# Substitutions in a minibinder against an Oceanithermus RES domain protein

The binder covers a surface rich in arginine, lysine and aromatic side chains, spread over the helices, strands and loops of a RES domain-containing protein from Oceanithermus. All structures and effects described here come from computation, and none from experiment.

Target sequence: MARRLLWRITRKDRVQGAFTGKGAAKYGGRWNEKGTPVVYTAESLAGAMVELLAYYKDVRTLETRVYFRMDVDEELILGLDPNALPDDWRAFPYPPSAQKIGTLWHREAPSVGLRVPSVLIPETYNVLLNPEHPEFHRVTIDGPYPLAVDGRLADLVEAAYGRGGKG

Starting minibinder, 86 residues: MIYYALADPESLRKLRAFVRDGAEPNADEIELEGVRFELVSVDPDERLKRASVVLLDLDDPDDDDDVQVQYAIDDAEYDRYDARYR

Folding the sequences together gives this model.
């Protein structure tokens, strides 16, 4: 049986609720309406890191994070049909058309995971997980692990965003 | 990252003033629409004429749900933002 590794980065002080989907339910995400608990994961740790850094402009953000590694049977993951992508799925604020896709998927519960495209990186995918799916327990979750970053990456982030340089 | 559509105009004005007055990321807090938030980051974008403010919901400590509020800024507003944000 083919297995897939998935990755989720969370705050160190928020690991207890990392797999509840409550925040996505409270505010809505790109692929879920308010009220629908969904856990967002990435198909690579590098992808998860890029998505984090795209929205945070402070190198110290990395110091507050941990990551989880999930191992999941591919048969528990459905891919979003490319023909079902709304024309405006990349929009910000998140379009209702994309949000309804994940809400319907969650309600009908056809799979534990739904593989969706990343808006940030072409040919890269994220996987939504339904924490309320009867088979969610079949996802193996390892972690949390510290998000250690090679000094060269830290230097690059500092060069890109660190305007106020230390004296 | 979750978009927070801040519906209350007074809360939006409060947030804009809070940030313009140099609120410190990862330290200062603000209440918006009945929810307490910690300021996480501020990104004024000169090209897009927008500021993006990332907040951490303090009233729901069981979930890592940083949220983003965006609002329009003009060049004069951009120039007034604390240098540490730019």
């Amino acid at each position: 049986m083919a297995r897939r590794l998935l990755w989720r980065i969370t705050r160190k002080d928020r690991v207890q609720g990392a797999f509840t989907g409550k925040g996505a339910a409270k505010y809505g995400g790109r692929w879920n309406e308010k009220g629908t608990p969904v856990v967002y994961t990435a198909e690579s740790l590098a992808g998860a890191m890029v998505e984090l850094l795209a929205y945070y402009k402070d190198v110290r953000t990395l110091e507050t994070r941990v990551y989880f590694r999930m191992d999941v049977d591919e048969e528990l993951i459905l891919g979003l049909d490319p023909n079902a992508l709304p024309d405006d799925w990349r929009a910000f604020p998140y379009p209702p058309s994309a949000q309804k896709i994940g809400t319907l998927w969650h309600r009908e519960a056809p799979s534990v995971g739904l593989r969706v495209p990343s808006v940030l990186i072409p040919e890269t995918y994220n996987v939504l997980l339904n924490p309320e799916h009867p088979e969610f327990h079949r996802v193996t979750i390892d972690g949390p692990y510290p998000l250690a970053v090679d000094g060269r990456l830290a230097d690059l982030v500092e060069a890109a965003y660190g305007r106020g340089g230390k004296g | 990252m979750i978009y927070y559509a801040l519906a209350d105009p007074e809360s939006l004005r409060k947030l804009r003033a809070f940030v313009r007055d140099g609120a410190e990321p990862n330290a200062d807090e603000i209440e918006l629409e009945g929810v307490r938030f910690e300021l996480v980051s501020v990104d004024p974008d000169e090209r897009l004429k927008r500021a993006s403010v990332v907040l951490l919901d303090l009233d729901d400590p069981d979930d890592d749900d940083d949220v983003q509020v965006q609002y329009a800024i003009d060049d004069a507003e951009y120039d007034r933002y604390d240098a540490r944000y730019r």

Each mutant is made from, and compared with, the working design, which is initially this starting sequence.

## D62H

What does histidine do at binder loop position 62?

D62H is predicted to be harmless but no improvement, so Asp62 stays. A backbone hydrogen bond with target Gly17 gives way to packing against target Lys22, apparently an even trade.

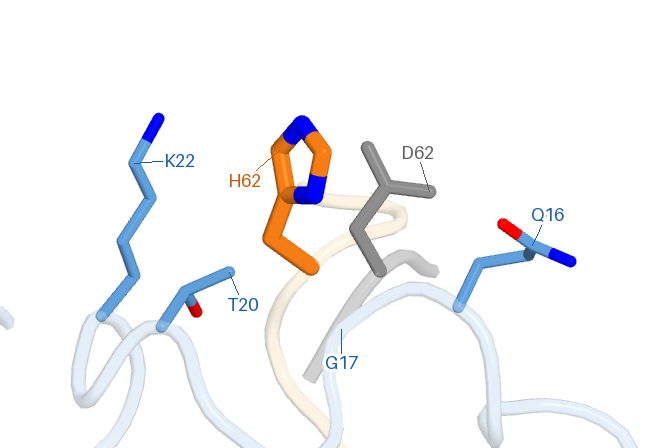
D62H near target Gly17 and Lys22, with the old side chain gray, the new one orange and target residues blue. Only one of the repeated predictions is pictured each time, with dashes for its possible hydrogen bonds; the text goes by what most predictions agree on, which may be fewer bonds.

## Y3R/V40F

How does the binder fare with Arg3 and Phe40?

Predicted binding is greatly reduced. Binder Tyr3 originally lies against target Phe92 and Pro93, and binder Val40 against target Tyr56. The mutant cannot be placed reliably, so neither substitution can be singled out.

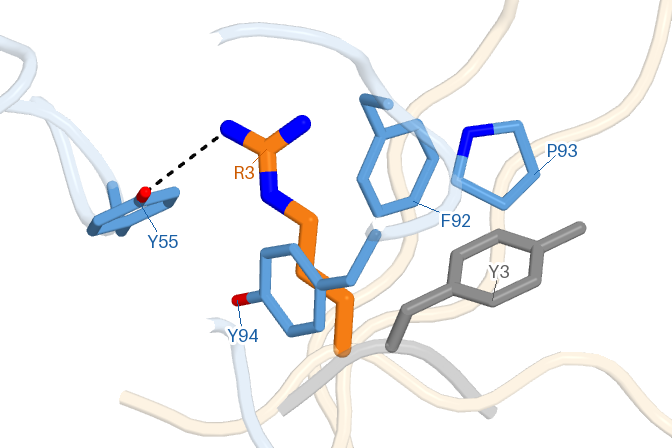
Y3R near target Phe92 and Pro93.

## Y3E

What if binder Tyr3 becomes glutamate?

Y3E is predicted to strengthen binding and enters the working design. In the N-terminal loop, Glu3 still touches target Phe92, hydrogen-bonds to target Tyr55 and, through its backbone, bonds to target Tyr94. Binder Gln68 also meets that Tyr55. A carboxylate probably suits the tyrosine hydroxyl at this aromatic patch.

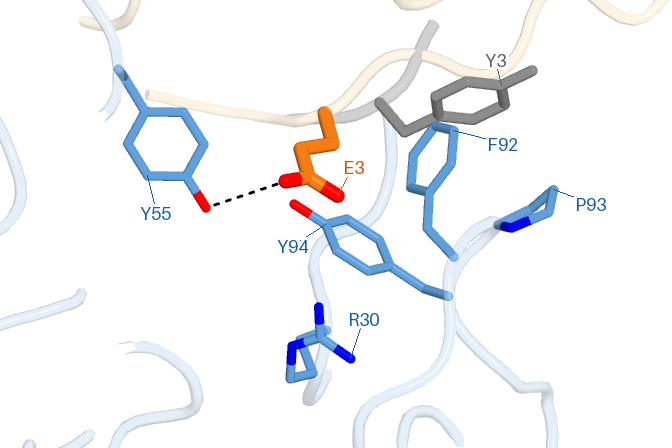
Y3E among target Tyr55, Phe92 and Tyr94.

## A5R

What follows from arginine at binder loop position 5?

The calculation disfavors A5R. Like alanine, arginine touches target Pro93, and it adds packing and a hydrogen bond at target Tyr94. These extra contacts do not explain the decline.

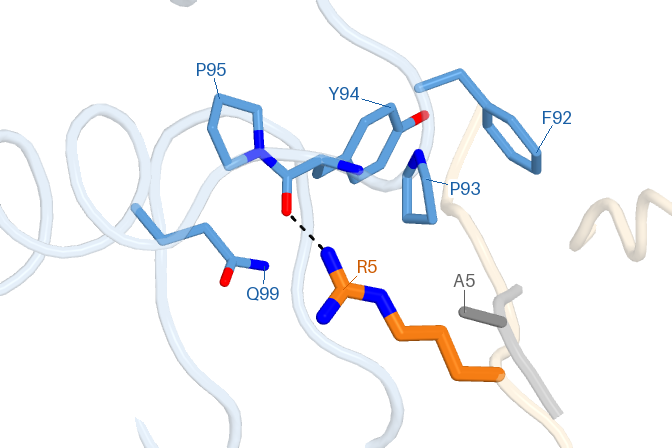
A5R beside target Pro93 and Tyr94.

## F37S/D57Q

How do Ser37 and Gln57 perform in the binder's strands?

The pair is predicted to be harmful. Ser37 loses the phenylalanine's contact with target Tyr27. Gln57 drops the hydrogen bond to that tyrosine and replaces a salt bridge to target Lys26 with a hydrogen bond. Either substitution could be responsible.

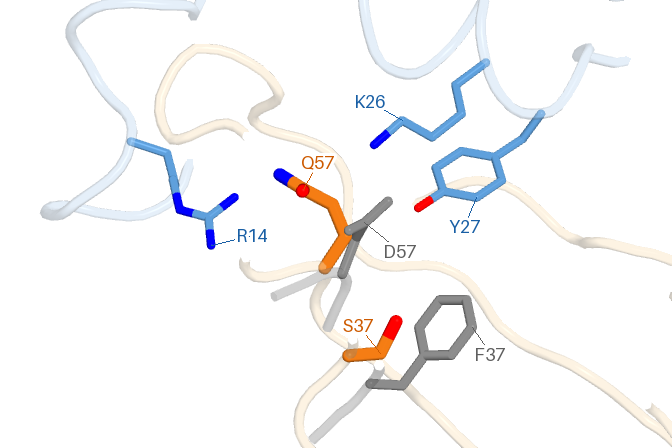
F37S/D57Q with target Arg14, Lys26 and Tyr27.

## V40Y/R86D

What comes of giving the binder Tyr40 and a terminal Asp86?

This mutant is predicted to weaken binding sharply, and no dependable complex emerges. Binder Val40 only grazes target Arg11 and Tyr56, as binder Arg86 does target Arg163. Both mutants with an aromatic residue at 40 fare badly, suggesting crowding, though neither isolates it.

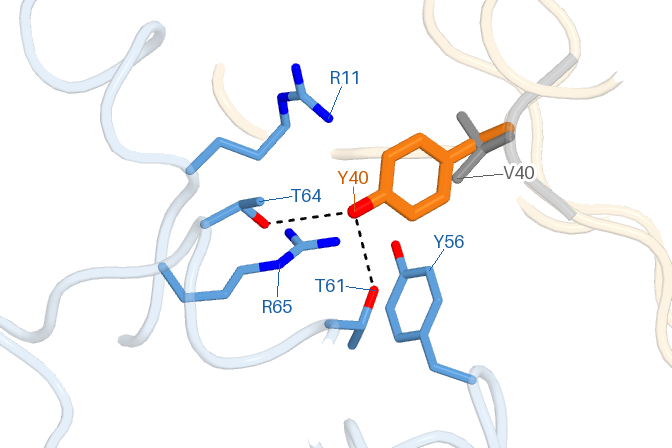
V40Y near target Arg11, Tyr56 and Arg65.

## E3I

How does isoleucine compare with binder Glu3?

Predicted binding is reduced. Ile3 rests against target Phe92 and Tyr94, but the hydrogen bonds to target Tyr55 and Tyr94 disappear. Nonpolar contact alone seems a poorer match here.

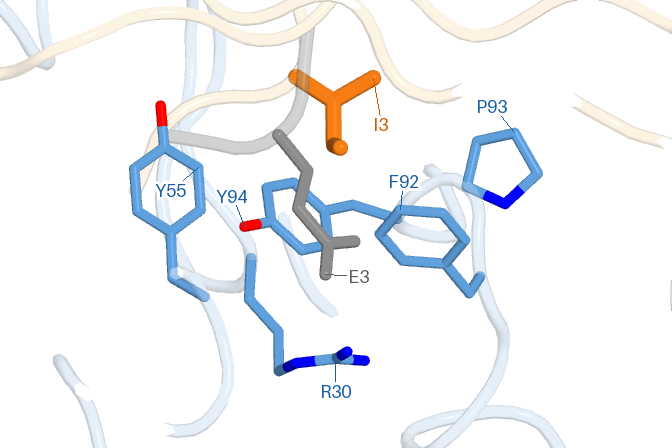
E3I among target Tyr55, Phe92 and Tyr94.

## D43P/D66P

What happens when prolines replace binder Asp43 and Asp66?

The mutant is strongly disfavored by the calculation, and the binder shifts. Pro43 loses touch with target Lys57, while Pro66 forfeits salt bridges to target Arg11 and Arg65 and a hydrogen bond to target Tyr56. Proline may also distort the strand at 43.

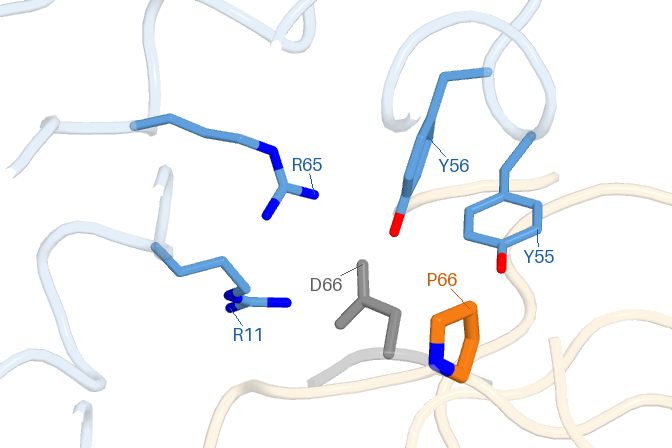
D66P with target Arg11, Tyr55, Tyr56 and Arg65.

## A5R/V54A

What does A5R do alongside alanine at binder strand position 54?

Together they are predicted to be very harmful. Binder Arg5 now has no lasting target contact, while Ala54 still reaches target Tyr56. The drop exceeds that of A5R alone, suggesting that valine's extra bulk supports the interface or the fold.

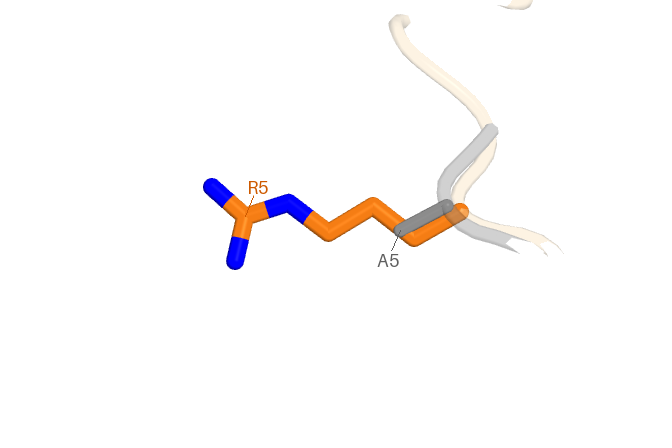
A5R, with the old binder laid onto the new pose and no target residue near enough to draw.

## V40A/D60A

Does trimming binder Val40 and Asp60 to alanine change anything?

It is predicted to weaken binding. Position 40 loses its faint contacts, and loop position 60 its backbone hydrogen bond to target Arg14. Binder Asp66 also loses its salt bridge to target Arg11, so some of the cost may be indirect.

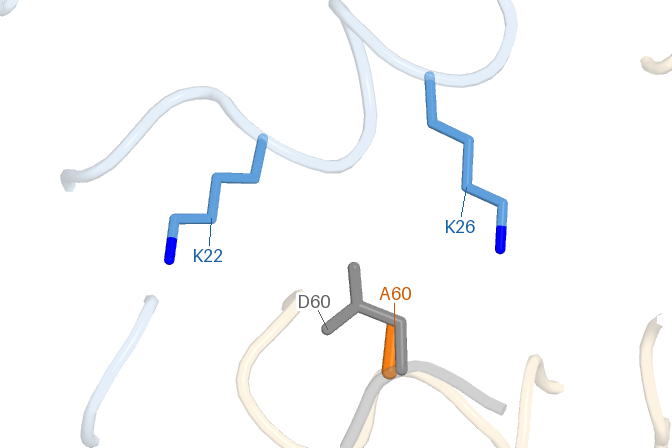
D60A near target Lys22 and Lys26.

## Y4L/D57V

How does the binder respond to Leu4 and Val57?

Predicted binding falls steeply, leaving no trustworthy model of the complex. In the working design, binder Tyr4 and Asp57 both engage target Tyr27, and Asp57 pairs with target Lys26. Losing aromatic and polar contacts together is a plausible cause.

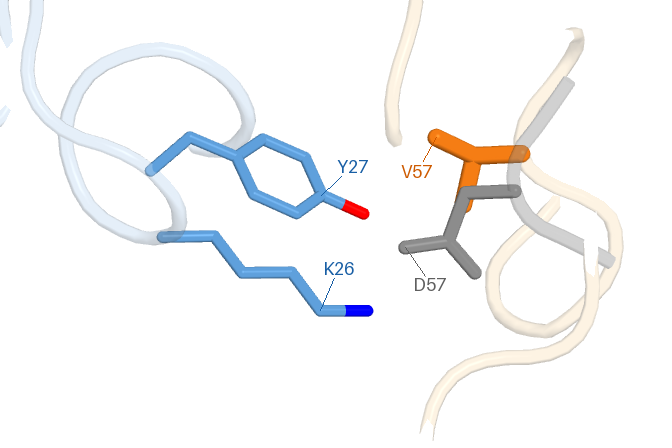
D57V beside target Lys26 and Tyr27.

## D63V

What is the effect of valine at binder loop position 63?

D63V is predicted to be helpful and is carried forward. Val63 keeps the backbone hydrogen bond to target Arg14 and trades a hydrogen bond to target Gly23 for packing on Gly23 and Tyr27. A compact nonpolar group probably suits the space that glycine leaves beside the ring, although neighboring contacts also rearrange.

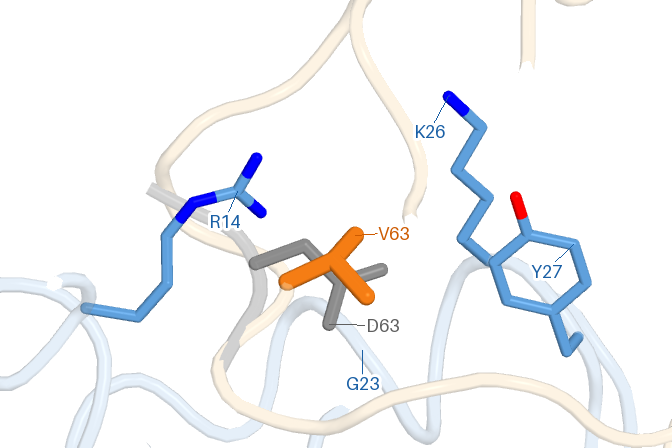
D63V with target Arg14, Gly23 and Tyr27.

## D66Q

What if binder Asp66 becomes glutamine?

Predicted binding is essentially unchanged, and Asp66 remains. Gln66 gives up the salt bridges to target Arg11 and Arg65 but hydrogen-bonds to target Arg11 and Tyr56. Those bonds, with a new salt bridge between binder Asp43 and target Lys57, may compensate.

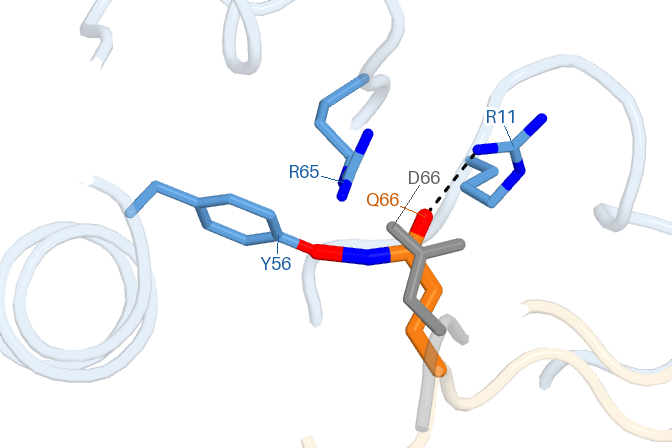
D66Q among target Arg11, Tyr56 and Arg65.

## D45Q/L56W

What do Gln45 and Trp56 do in the binder's strands?

They are predicted to weaken binding greatly. Gln45 loses a salt bridge to target Lys57. Trp56 lies against target Arg11 and Arg14 as leucine does, but the binder moves, perhaps to accommodate the ring. The two effects cannot be separated.

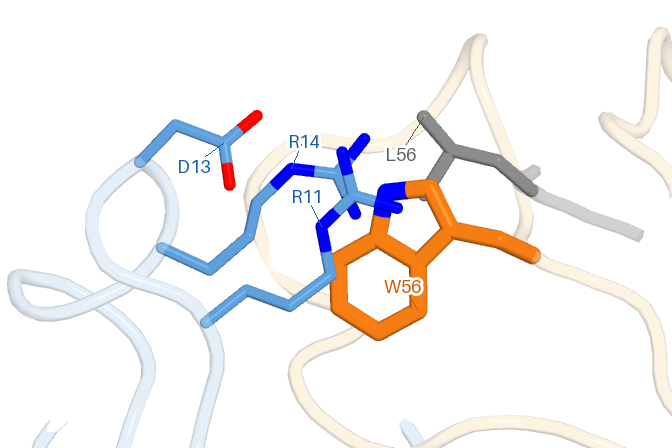
L56W beside target Arg11 and Arg14.

## D64L

How does leucine fare at binder loop position 64?

The calculation strongly disfavors D64L. Leu64 still touches target Thr10, Arg14 and Ala18, but lacks the aspartate's salt bridge to target Arg8, backbone bond with target Arg11 and contact with target Gly17. Its bulk may keep the loop from settling.

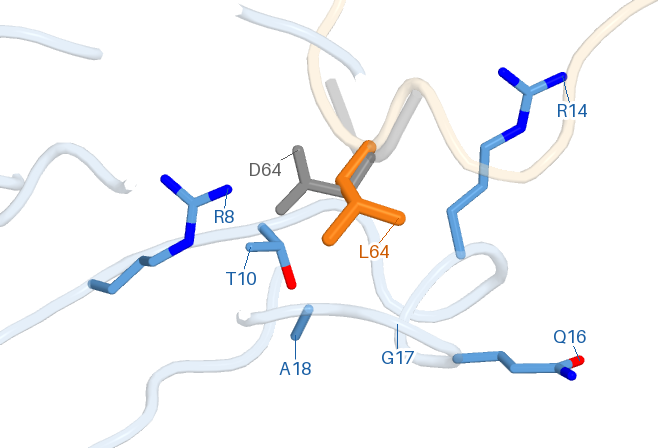
D64L near target Arg8, Thr10, Arg14 and Ala18.

## L56Y/V63H

What results from Tyr56 and His63 in the binder?

The combination is predicted to be very harmful, and its placement is uncertain. Binder Leu56 normally leans on target Arg11 and Arg14, and binder Val63 on target Gly23 and Tyr27. A ring may be too large at either site.

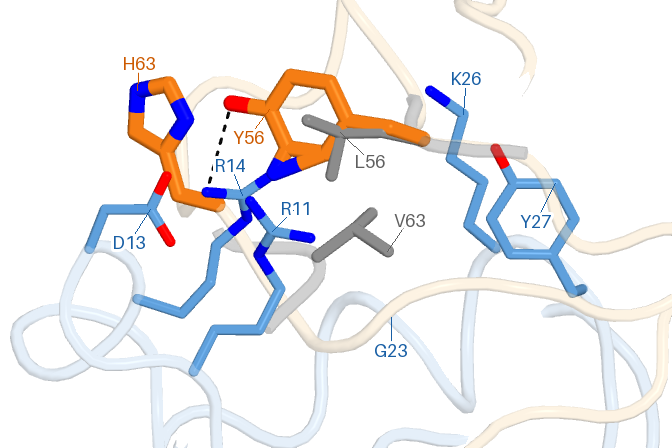
L56Y/V63H with target Arg11, Arg14, Gly23 and Tyr27.

## D43T/D64A

What happens with Thr43 and Ala64 in the binder?

Predicted binding is improved, and both join the working design. Thr43 rests against target Lys57, which the aspartate only brushes. Ala64 sits on target Thr10 and Gly17, while binder Asp65 takes over the salt bridge to target Arg8. Set beside D64L, this suggests that size matters more than charge at 64, though neither substitution is tested alone.

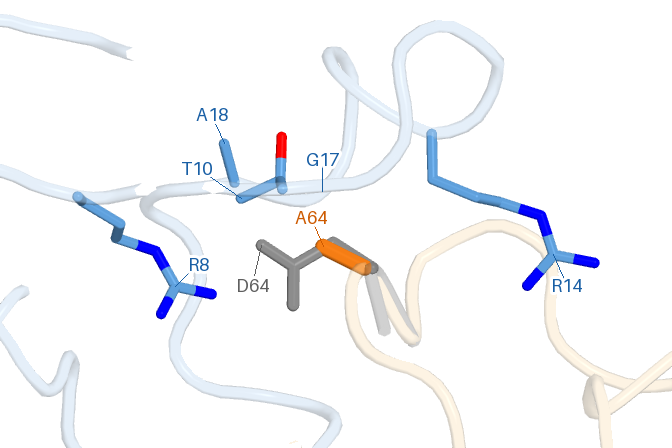
D64A near target Arg8, Thr10 and Gly17.

## D57Y

How does tyrosine compare with binder Asp57?

D57Y is predicted to weaken binding severely. The backbone bond to target Arg14 survives, but simple packing on target Lys26 replaces the salt bridge, and the hydrogen bond to target Tyr27 vanishes. A short carboxylate seems best able to serve both partners.

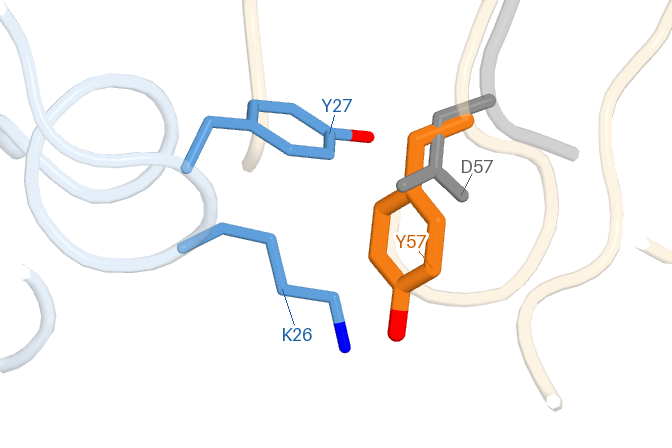
D57Y beside target Lys26 and Tyr27.

## Y3E/D43T/D63V/D64A

The best design overall carries these four substitutions, and its predicted binding is far better than that of the start, with a confidently modelled interface.

Its sequence: MIEYALADPESLRKLRAFVRDGAEPNADEIELEGVRFELVSVTPDERLKRASVVLLDLDDPDVADDVQVQYAIDDAEYDRYDARYR

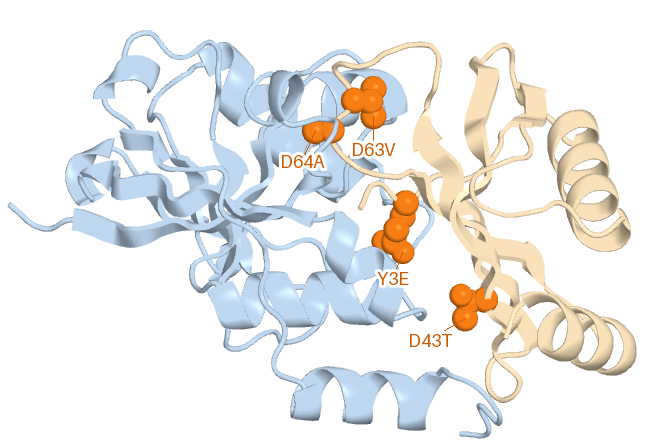
The whole final complex, with the target pale blue, the binder pale orange and the side chains of Y3E/D43T/D63V/D64A as orange spheres.

## What this target wants from a binder

The predictions favor acidic side chains where they have specific partners. Binder Asp57 serves target Lys26 and Tyr27, and every mutant replacing it is disfavored. Binder Glu3 bonds to target Tyr55 and outperforms tyrosine and isoleucine. At binder position 66, facing target Arg11 and Tyr56, either aspartate or glutamine will do.

Despite the target's positive charge, the calculation prefers compact, uncharged residues at other binder positions: valine at 63 against target Gly23 and Tyr27, and alanine at 64 in combination with threonine at 43. It also supports keeping binder Tyr4, Phe37, Val54 and Leu56 for packing, though that evidence comes only from double mutants.

The predictions argue against arginine at binder position 5, leucine at 64 and tyrosine at 57. With less certainty about individual blame, they also disfavor rings at 40, 56 and 63 and prolines at 43 and 66.